Designing a small helical binder for an F420-dependent oxidoreductase

How can a small protein grip a surface that is partly greasy and partly charged? This site, on a TIGR03618 family F420-dependent PPOX class oxidoreductase from Solirubrobacterales, combines strands bearing nonpolar side chains with nearby arginines and aromatic rings. A binder must cover nonpolar surface while compensating any polar groups it takes out of water.

Target sequence, possibly one domain of the protein: MATNPNPTLDDGVRALLEQPNLAFVSTLREDGSILTVPTWVDVDGDEVLLNTEERRRWLHNVRDRGHITITLADRENPYEYVSISGEVASEATEGAFEHGDRMAKKYLGQDRYPFHREGDVRVLLRIRPQRVQHVR

Starting binder, 83 residues: SVQALIKAFIQFLKDQGIDDGYEVVSMLHEMKAAFKISDSDYKEILEAVYKYWKKEGNEEAIKSLLEAMSKEERKDLYKSLSK

Predicted structure:
């Protein structure tokens, strides 16, 4: 952890997280290599929210090794981007389905998440930032 | 074009070492809006991933892909493969 931690998200960073910008999450595999995959993202106060599903590999990576980095560029200006490194503050299945519907509205313009599969267990992660980089 | 996206996506799978069909389907759902993936494009990408893993002889990846797909999606895939 840095000697000058950055636990808060300023308005500019929050705006990028609120807009339907595609994010990429990077997590550590057991052998130390990086797995990077696209994902949807949300924000609540100073926490980054990720809605995922129990079977996803990156979820298990972050459970096992703790670290996650979330990176996104502005859809309209790819020179503006945010990178947030942090750790999981909480996991919940309660309310995860309803949050998934909010994400479907944000990213797809639909009131309901349309891609549920039989047996899905939605997981809502709240990420506490430790390092925030905003390039503008 | 969908063909350019297919090439890039398969290269991404190779580079990331992703051989799990559940991951493929999940990623495509999350990419849908950003890459403007139509239902037709989605079917083409799934077929290309299937053929890629078949050429590689990766039967476990193929099994996971089929399991991650809906019944309707599997029907569409089999129909497409029969052409």
């Amino acid at each position: 952890m840095a000697t000058n931690p950055n636990p808060t998200l300023d308005d500019g960073v929050r705006a990028l997280l609120e807009q339907p910008n595609l994010a990429f999450v990077s997590t550590l595999r057991e052998d130390g290599s990086i797995l990077t995959v696209p994902t949807w993202v949300d924000v609540d106060g100073d926490e980054v929210l990720l809605n995922t599903e129990e079977r996803r590999r990156w979820l298990h990576n972050v459970r096992d090794r703790g670290h996650i980095t979330i990176t996104l560029a502005d859809r309209e200006n790819p020179y503006e981007y945010v990178s947030i490194s942090g750790e999981v503050a909480s996991e919940a299945t309660e309310g995860a389905f309803e949050h998934g519907d909010r994400m479907a509205k944000k990213y797809l313009g639909q009131d309901r998440y349309p891609f549920h599969r039989e047996g899905d267990v939605r997981v809502l992660l709240r990420i506490r930032p430790q390092r925030v980089q905003h390039v503008r | 074009s969908v063909q350019a996206l297919i090439k890039a996506f398969i290269q991404f799978l190779k580079d990331q070492g992703i051989d799990d069909g559940y991951e493929v389907v999940s990623m495509l759902h999350e990419m849908k809006a950003a890459f403007k993936i139509s239902d037709s494009d989605y079917k083409e990408i799934l077929e290309a991933v299937y053929k890629y893993w078949k050429k590689e002889g990766n039967e476990e990846a193929i099994k996971s892909l089929l399991e991650a797909m809906s019944k309707e999606e599997r029907k569409d895939l089999y129909k497409s493969l029969s052409k």

All structures and outcomes here are computed, with each effect on binding predicted by a computational interface score rather than measured in an experiment. Each variant is made from, and compared with, the best design so far, called the template. Swaps always refer to the binder.

Q: What does A34D, in helix 2, do?

A: It ranks lower, so the template stays. Ala34 rests against the target's Leu22. Aspartate keeps that contact and adds a salt bridge to the target's Arg75, but the bridge may not repay the cost of putting a charge beside a leucine.

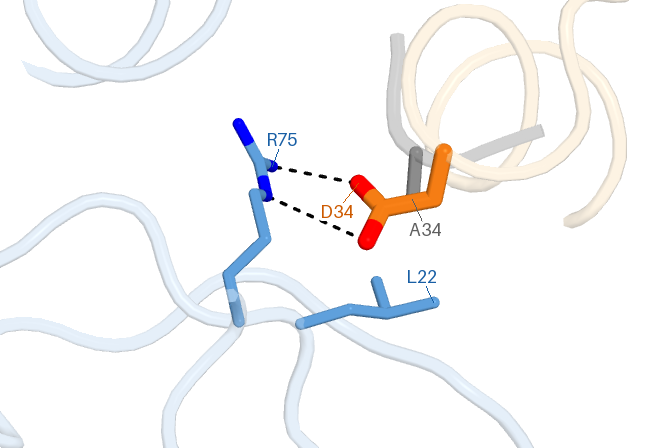
A34D near target Leu22 and Arg75, with the old side chain gray, the new one orange and target residues blue. Each close-up shows one of several predicted models, with close polar atoms joined by dashes; the text follows the consensus of the predictions, so the two can differ.

Q: How does E30W, in the same helix, fare?

A: It is far inferior by the score, and no reliable binding arrangement emerges. Glu30 lies against the target's Thr39 and Trp40, hydrogen-bonds to Trp40 through its backbone, and pairs with Arg56. Tryptophan removes the charge and is probably too bulky for this spot.

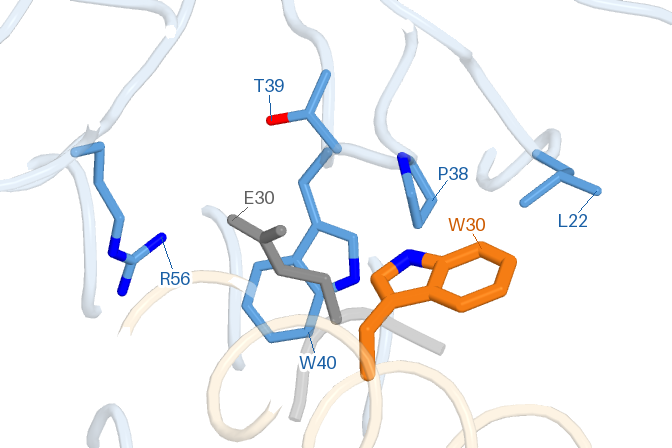
E30W with target Pro38, Thr39, Trp40 and Arg56.

Q: What follows from Y22Q/E23Y/S26F/F35Y, all in helix 2?

A: The variant ranks far lower and cannot be placed with confidence. In the template, Tyr22 hydrogen-bonds to the target's Glu53, and Tyr22, Glu23 and Ser26 all lean on its Arg56. The binder's Phe35 only grazes the target's Leu22. New rings may crowd the arginine, but no single swap can be blamed.

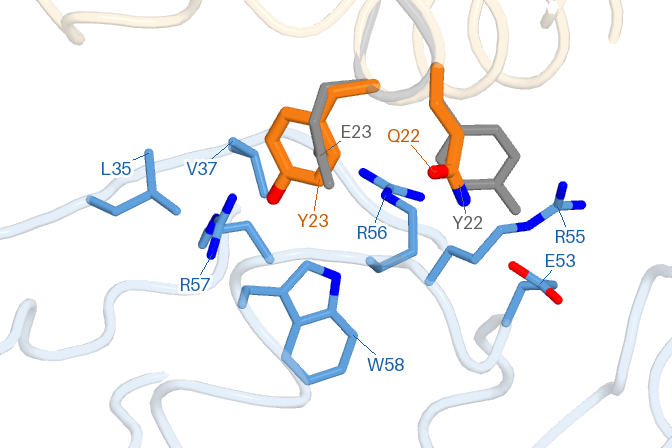
Y22Q and E23Y, overlaid on the template's pose, near target Glu53, Arg55, Arg56 and Arg57.

Q: And E23T alone?

A: This swap is expected to reduce affinity sharply, leaving the binder's placement uncertain. Glu23 forms a salt bridge with the target's Arg56 and a hydrogen bond to the backbone of Arg57. Short, neutral threonine presumably cannot replace that reach and charge.

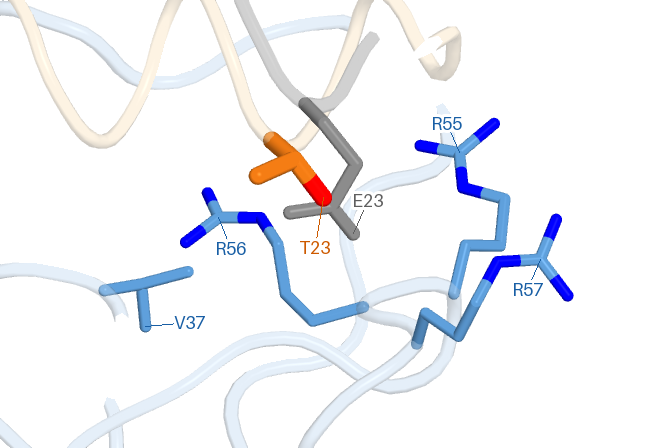
E23T beside target Val37, Arg56 and Arg57.

Q: What is the effect of K32V, in helix 2?

A: It ranks higher and becomes the template. Lys32 lies against the target's Phe115, whereas valine only brushes Phe115 and Leu108. Added contact therefore does not explain the gain. Removing a positive charge from nonpolar surroundings on an arginine-rich surface may be what helps.

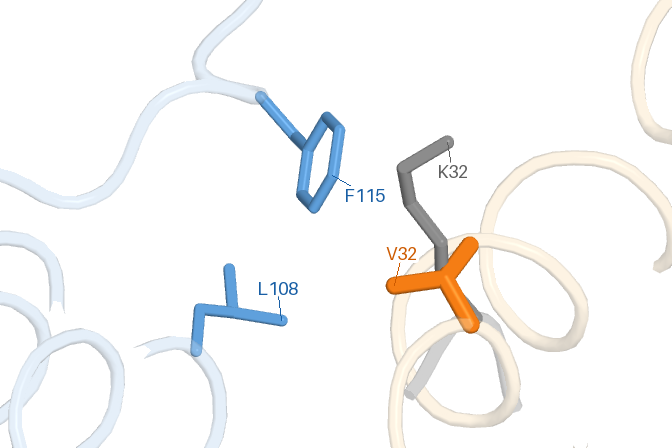
K32V with target Leu108 and Phe115.

Q: How does Q16E, in helix 1, compare?

A: It is predicted to destabilize the complex greatly. Gln16 sits against the target's Thr36 and hydrogen-bonds to its backbone. Glutamate keeps a backbone hydrogen bond to the target's Arg29 and gains a salt bridge there, but loses the Thr36 contacts, while the binder's Phe35 slips off the target's Leu22. Glutamine's amide can donate a hydrogen bond and a carboxylate cannot, which likely matters at this strand.

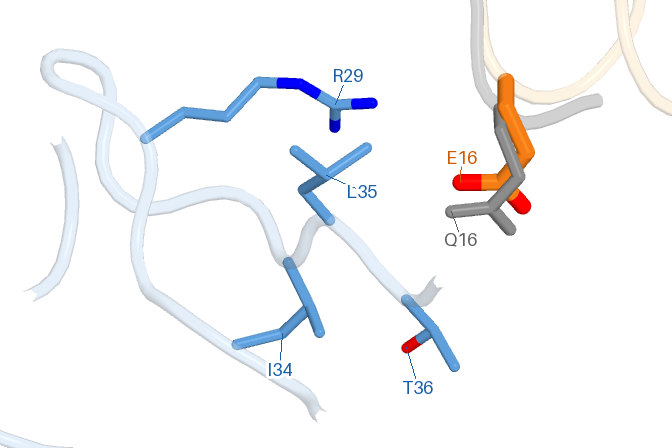
Q16E beside target Arg29, Leu35 and Thr36.

Q: What happens with H29L, in helix 2?

A: The variant is far inferior by the score. Leucine touches the target's Phe115 as histidine does, but the binder shifts. Its Gln16 and Gly17 pick up contacts, while its Tyr22 loses the hydrogen bond to the target's Glu53 and its hold on Arg55 and Arg56. A purely nonpolar side chain here seems to favor a poorer arrangement.

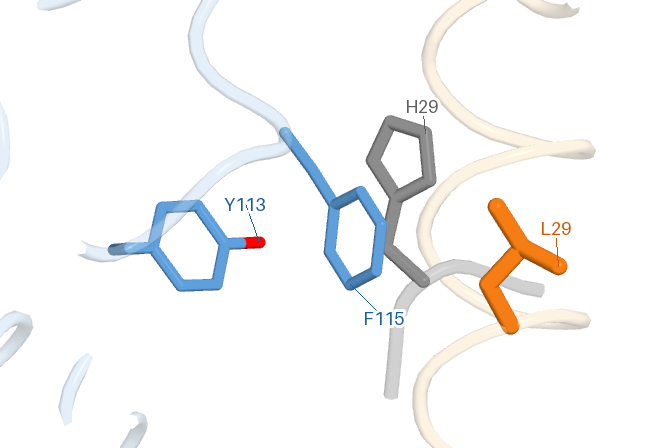
H29L with target Tyr113 and Phe115.

Q: What about F12L/E23M, in helices 1 and 2?

A: The pair ranks much lower, with no dependable model of the complex. Phe12 only lightly touches the target's Thr36, Val37 and Pro38 in this template. Methionine has length but lacks the carboxylate that Glu23 offers to the target's Arg56 and Arg57. That fits the threonine result, though F12L may contribute.

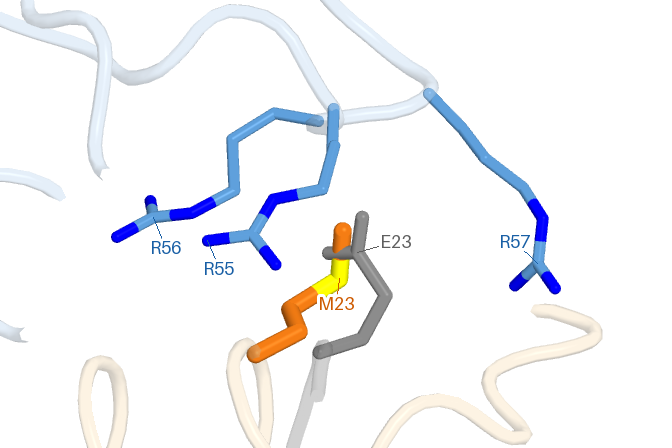
E23M near target Arg55, Arg56 and Arg57.

Q: What comes of G17D/H29D, in the loop after helix 1 and in helix 2?

A: Together they are expected to enhance affinity, and both enter the template. Gly17 has no stable contact, and Asp17 just reaches the target's Arg29. The binder's Asp29 keeps histidine's contact with the target's Phe115 and adds a salt bridge to Arg117. The binder's Tyr42, Ser70 and Glu73 also engage Arg117, while its Tyr22 gives up contacts with Glu53, Arg56 and Arg117. Surrounding Arg117 with polar partners plausibly outweighs those losses, although neither swap is tested alone.

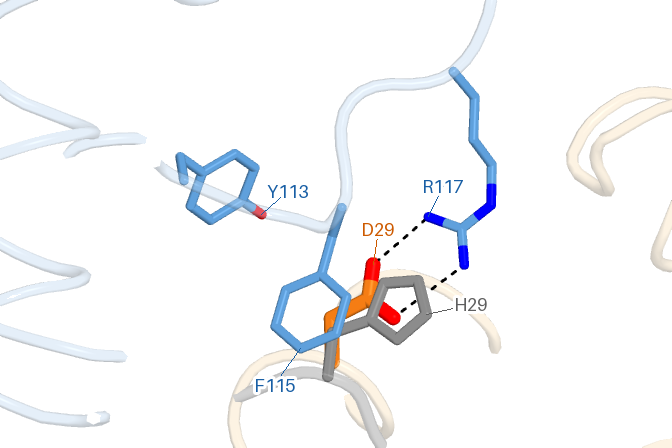
H29D with target Tyr113, Phe115 and Arg117.

Q: How does F12I/D20P/E23R/D29E, spanning the first two helices and their connecting loop, perform?

A: It ranks far lower, and its position on the target is unresolved. Phe12 covers the target's Pro38, Asp20 skims Arg55 and Arg57, and Glu23 and Asp29 pair with Arg56 and Arg117 respectively. Reversing the charge at binder position 23 is a reasonable suspect, but the lost ring, rigid proline and longer acid could each matter.

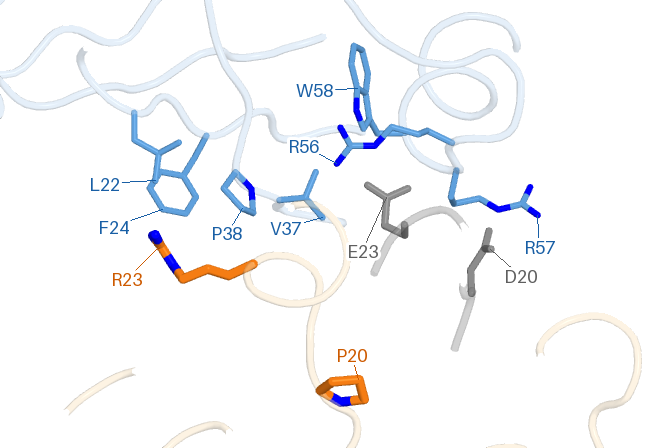
E23R and D20P, overlaid on the template's pose, near target Arg56, Arg57 and Trp58.

Q: What does A34R, in helix 2, do?

A: Affinity is expected to fall steeply, and the model finds no convincing fit. Arginine replaces the methyl group touching the target's Leu22 with a long, charged chain. Since aspartate also ranks lower, this position appears to prefer something small and uncharged.

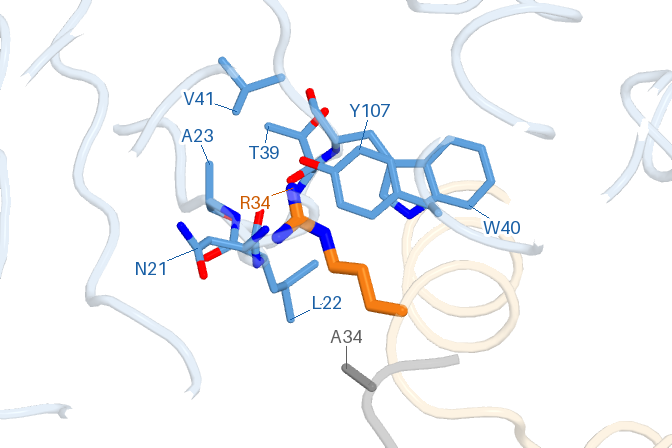
A34R, overlaid on the template's pose, near target Leu22, Trp40 and Tyr107.

Q: What is the result of D17Q/Y22W/Y42E/M69N, spread over two loops and helices 2 and 3?

A: The combination is greatly inferior by the score. Gln17 grazes the target's Arg29 as aspartate does, and Trp22 keeps tyrosine's contact with Arg55 while adding Arg117. However, Glu42 loses tyrosine's hydrogen bond to Arg117, Asn69 loses methionine's faint touch there, and the binder's Ser70 and Glu73 let go as well. The breakup of this cluster is a likely cause, though it cannot be traced to one swap.

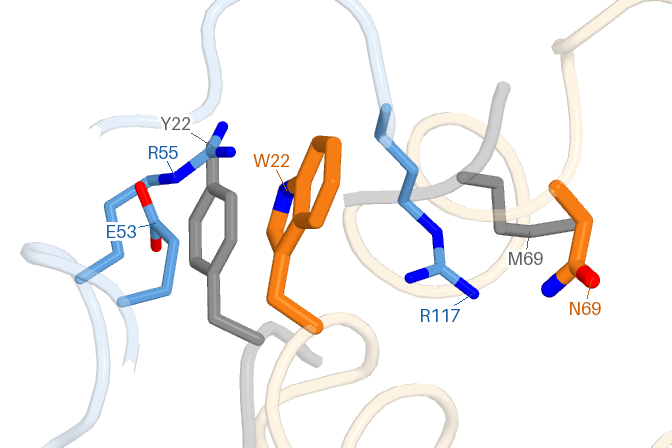
Y22W and M69N with target Glu53, Arg55 and Arg117.

Q: How does M27V, in helix 2, fare?

A: It is predicted to destabilize the complex severely, with no trustworthy placement. Met27 lies across the target's Val37 and Pro38. Valine branches close to the backbone, which may fit badly against the strand and is also less favorable in a helix.

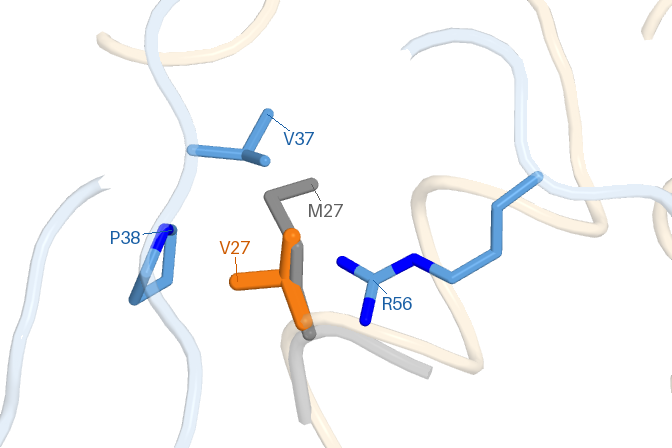
M27V, overlaid on the template's pose, with target Val37, Pro38 and Arg56.

Q: What about S26G/M27A/E30S/D39S, in helices 2 and 3?

A: This variant is superior by the score and takes over as the template. Gly26 has less contact with the target's Arg56 than serine, and Ala27 keeps Pro38 but releases Val37. Ser30 touches Pro38 and Thr39 and retains the backbone hydrogen bond to Trp40, without glutamate's salt bridge. Binder position 39 makes no lasting contact either way.

Elsewhere, the binder's Phe12 gains the target's Val37, and the backbones of its Tyr22 and Lys71 hydrogen-bond to Arg56 and Glu118 respectively. Glu23 loses its salt bridge but still bonds to the Arg57 backbone. Smaller side chains may let helix 2 settle closer, with the credit belonging to the set. Alanine's acceptance here suggests that valine's problem is shape rather than lost bulk.

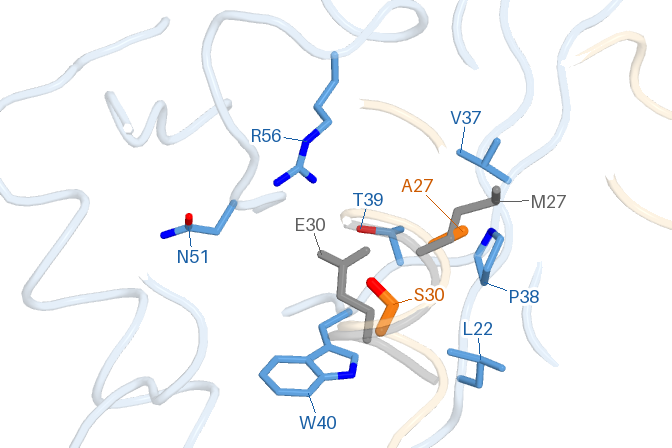
E30S and M27A with target Val37, Pro38, Thr39, Trp40 and Arg56.

Q: What follows from E23S/S30E/M31F/S70N, in helix 2 and a later loop?

A: The variant ranks much lower despite several new contacts. Glu30 adds hydrogen bonds to the target's Trp40, Phe31 extends methionine's Pro38 contact to Leu22 and Phe24, and Asn70 stays on Arg117. The binder's Asp19, Tyr22 and Ala33 also gain partners. But Ser23 loses glutamate's contact with the target's Val37 and its bond to the Arg57 backbone, and the binder's Asp17 and Lys71 lose backbone hydrogen bonds. These losses may dominate, though the swaps cannot be separated.

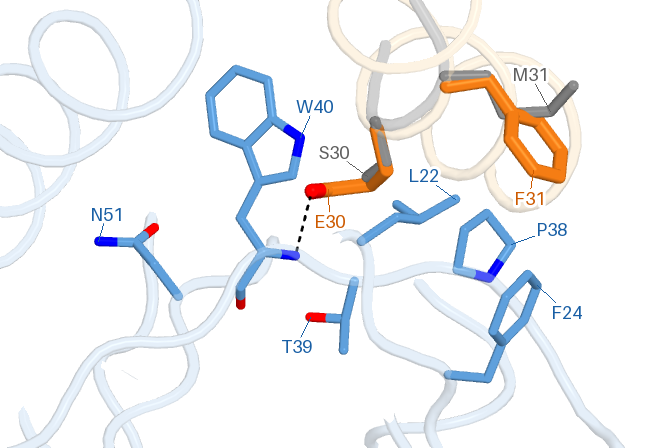
S30E and M31F with target Leu22, Phe24, Pro38 and Trp40.

Q: What does E23R do by itself?

A: It is expected to reduce affinity greatly, and the binder has no well-defined position. Glu23 nestles against the target's Val37 and Arg57 and accepts a hydrogen bond from the Arg57 backbone. Arginine cannot fill that role and probably repels the neighboring arginines.

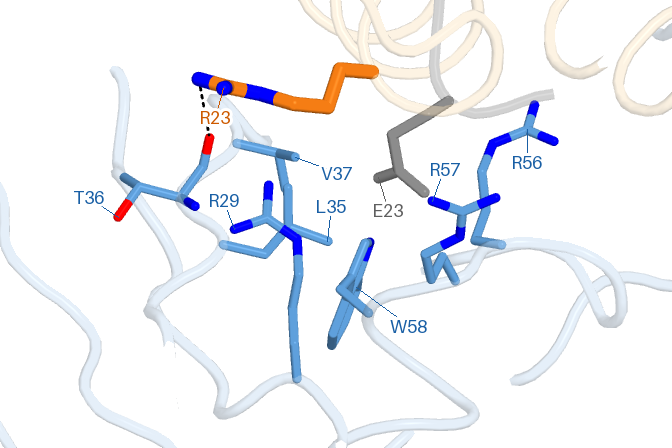
E23R with target Val37, Arg56, Arg57 and Trp58.

The best design overall carries G17D/S26G/M27A/H29D/E30S/K32V/D39S. It ranks far higher than the start, and its interface is predicted with confidence.

Its sequence: SVQALIKAFIQFLKDQDIDDGYEVVGALDSMVAAFKISSSDYKEILEAVYKYWKKEGNEEAIKSLLEAMSKEERKDLYKSLSK

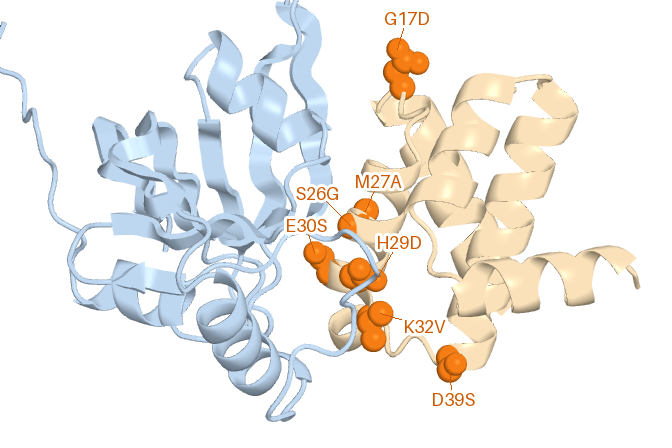
The final complex, with the target pale blue, the binder pale orange and side chains that differ from the start as orange spheres.

What does this target want from a binder? The predictions favor nonpolar cover for its strand residues, with the binder's Ile18 on Leu35 and its Phe12, Ala27 and Met31 around Pro38. They favor precise polar partners for the target's backbone: Gln16 for Thr36 and Glu23 for Arg57. Every variant that replaces Glu23 ranks far lower, even once its salt bridge is gone.

Along helix 2, the predictions favor small side chains at positions 26, 27 and 30, taken as a group, with valine at 32 beside the target's Phe115 and alanine at 34. The target's Arg117 is best met by acidic and hydroxyl-bearing partners, here Asp29, Glu73, Tyr42 and Ser70.

The predictions argue against tryptophan at binder position 30, valine at 27, leucine at 29, arginine at 23 and either charge at 34. A new salt bridge is not enough in itself, especially when it costs a hydrogen bond to the target's backbone.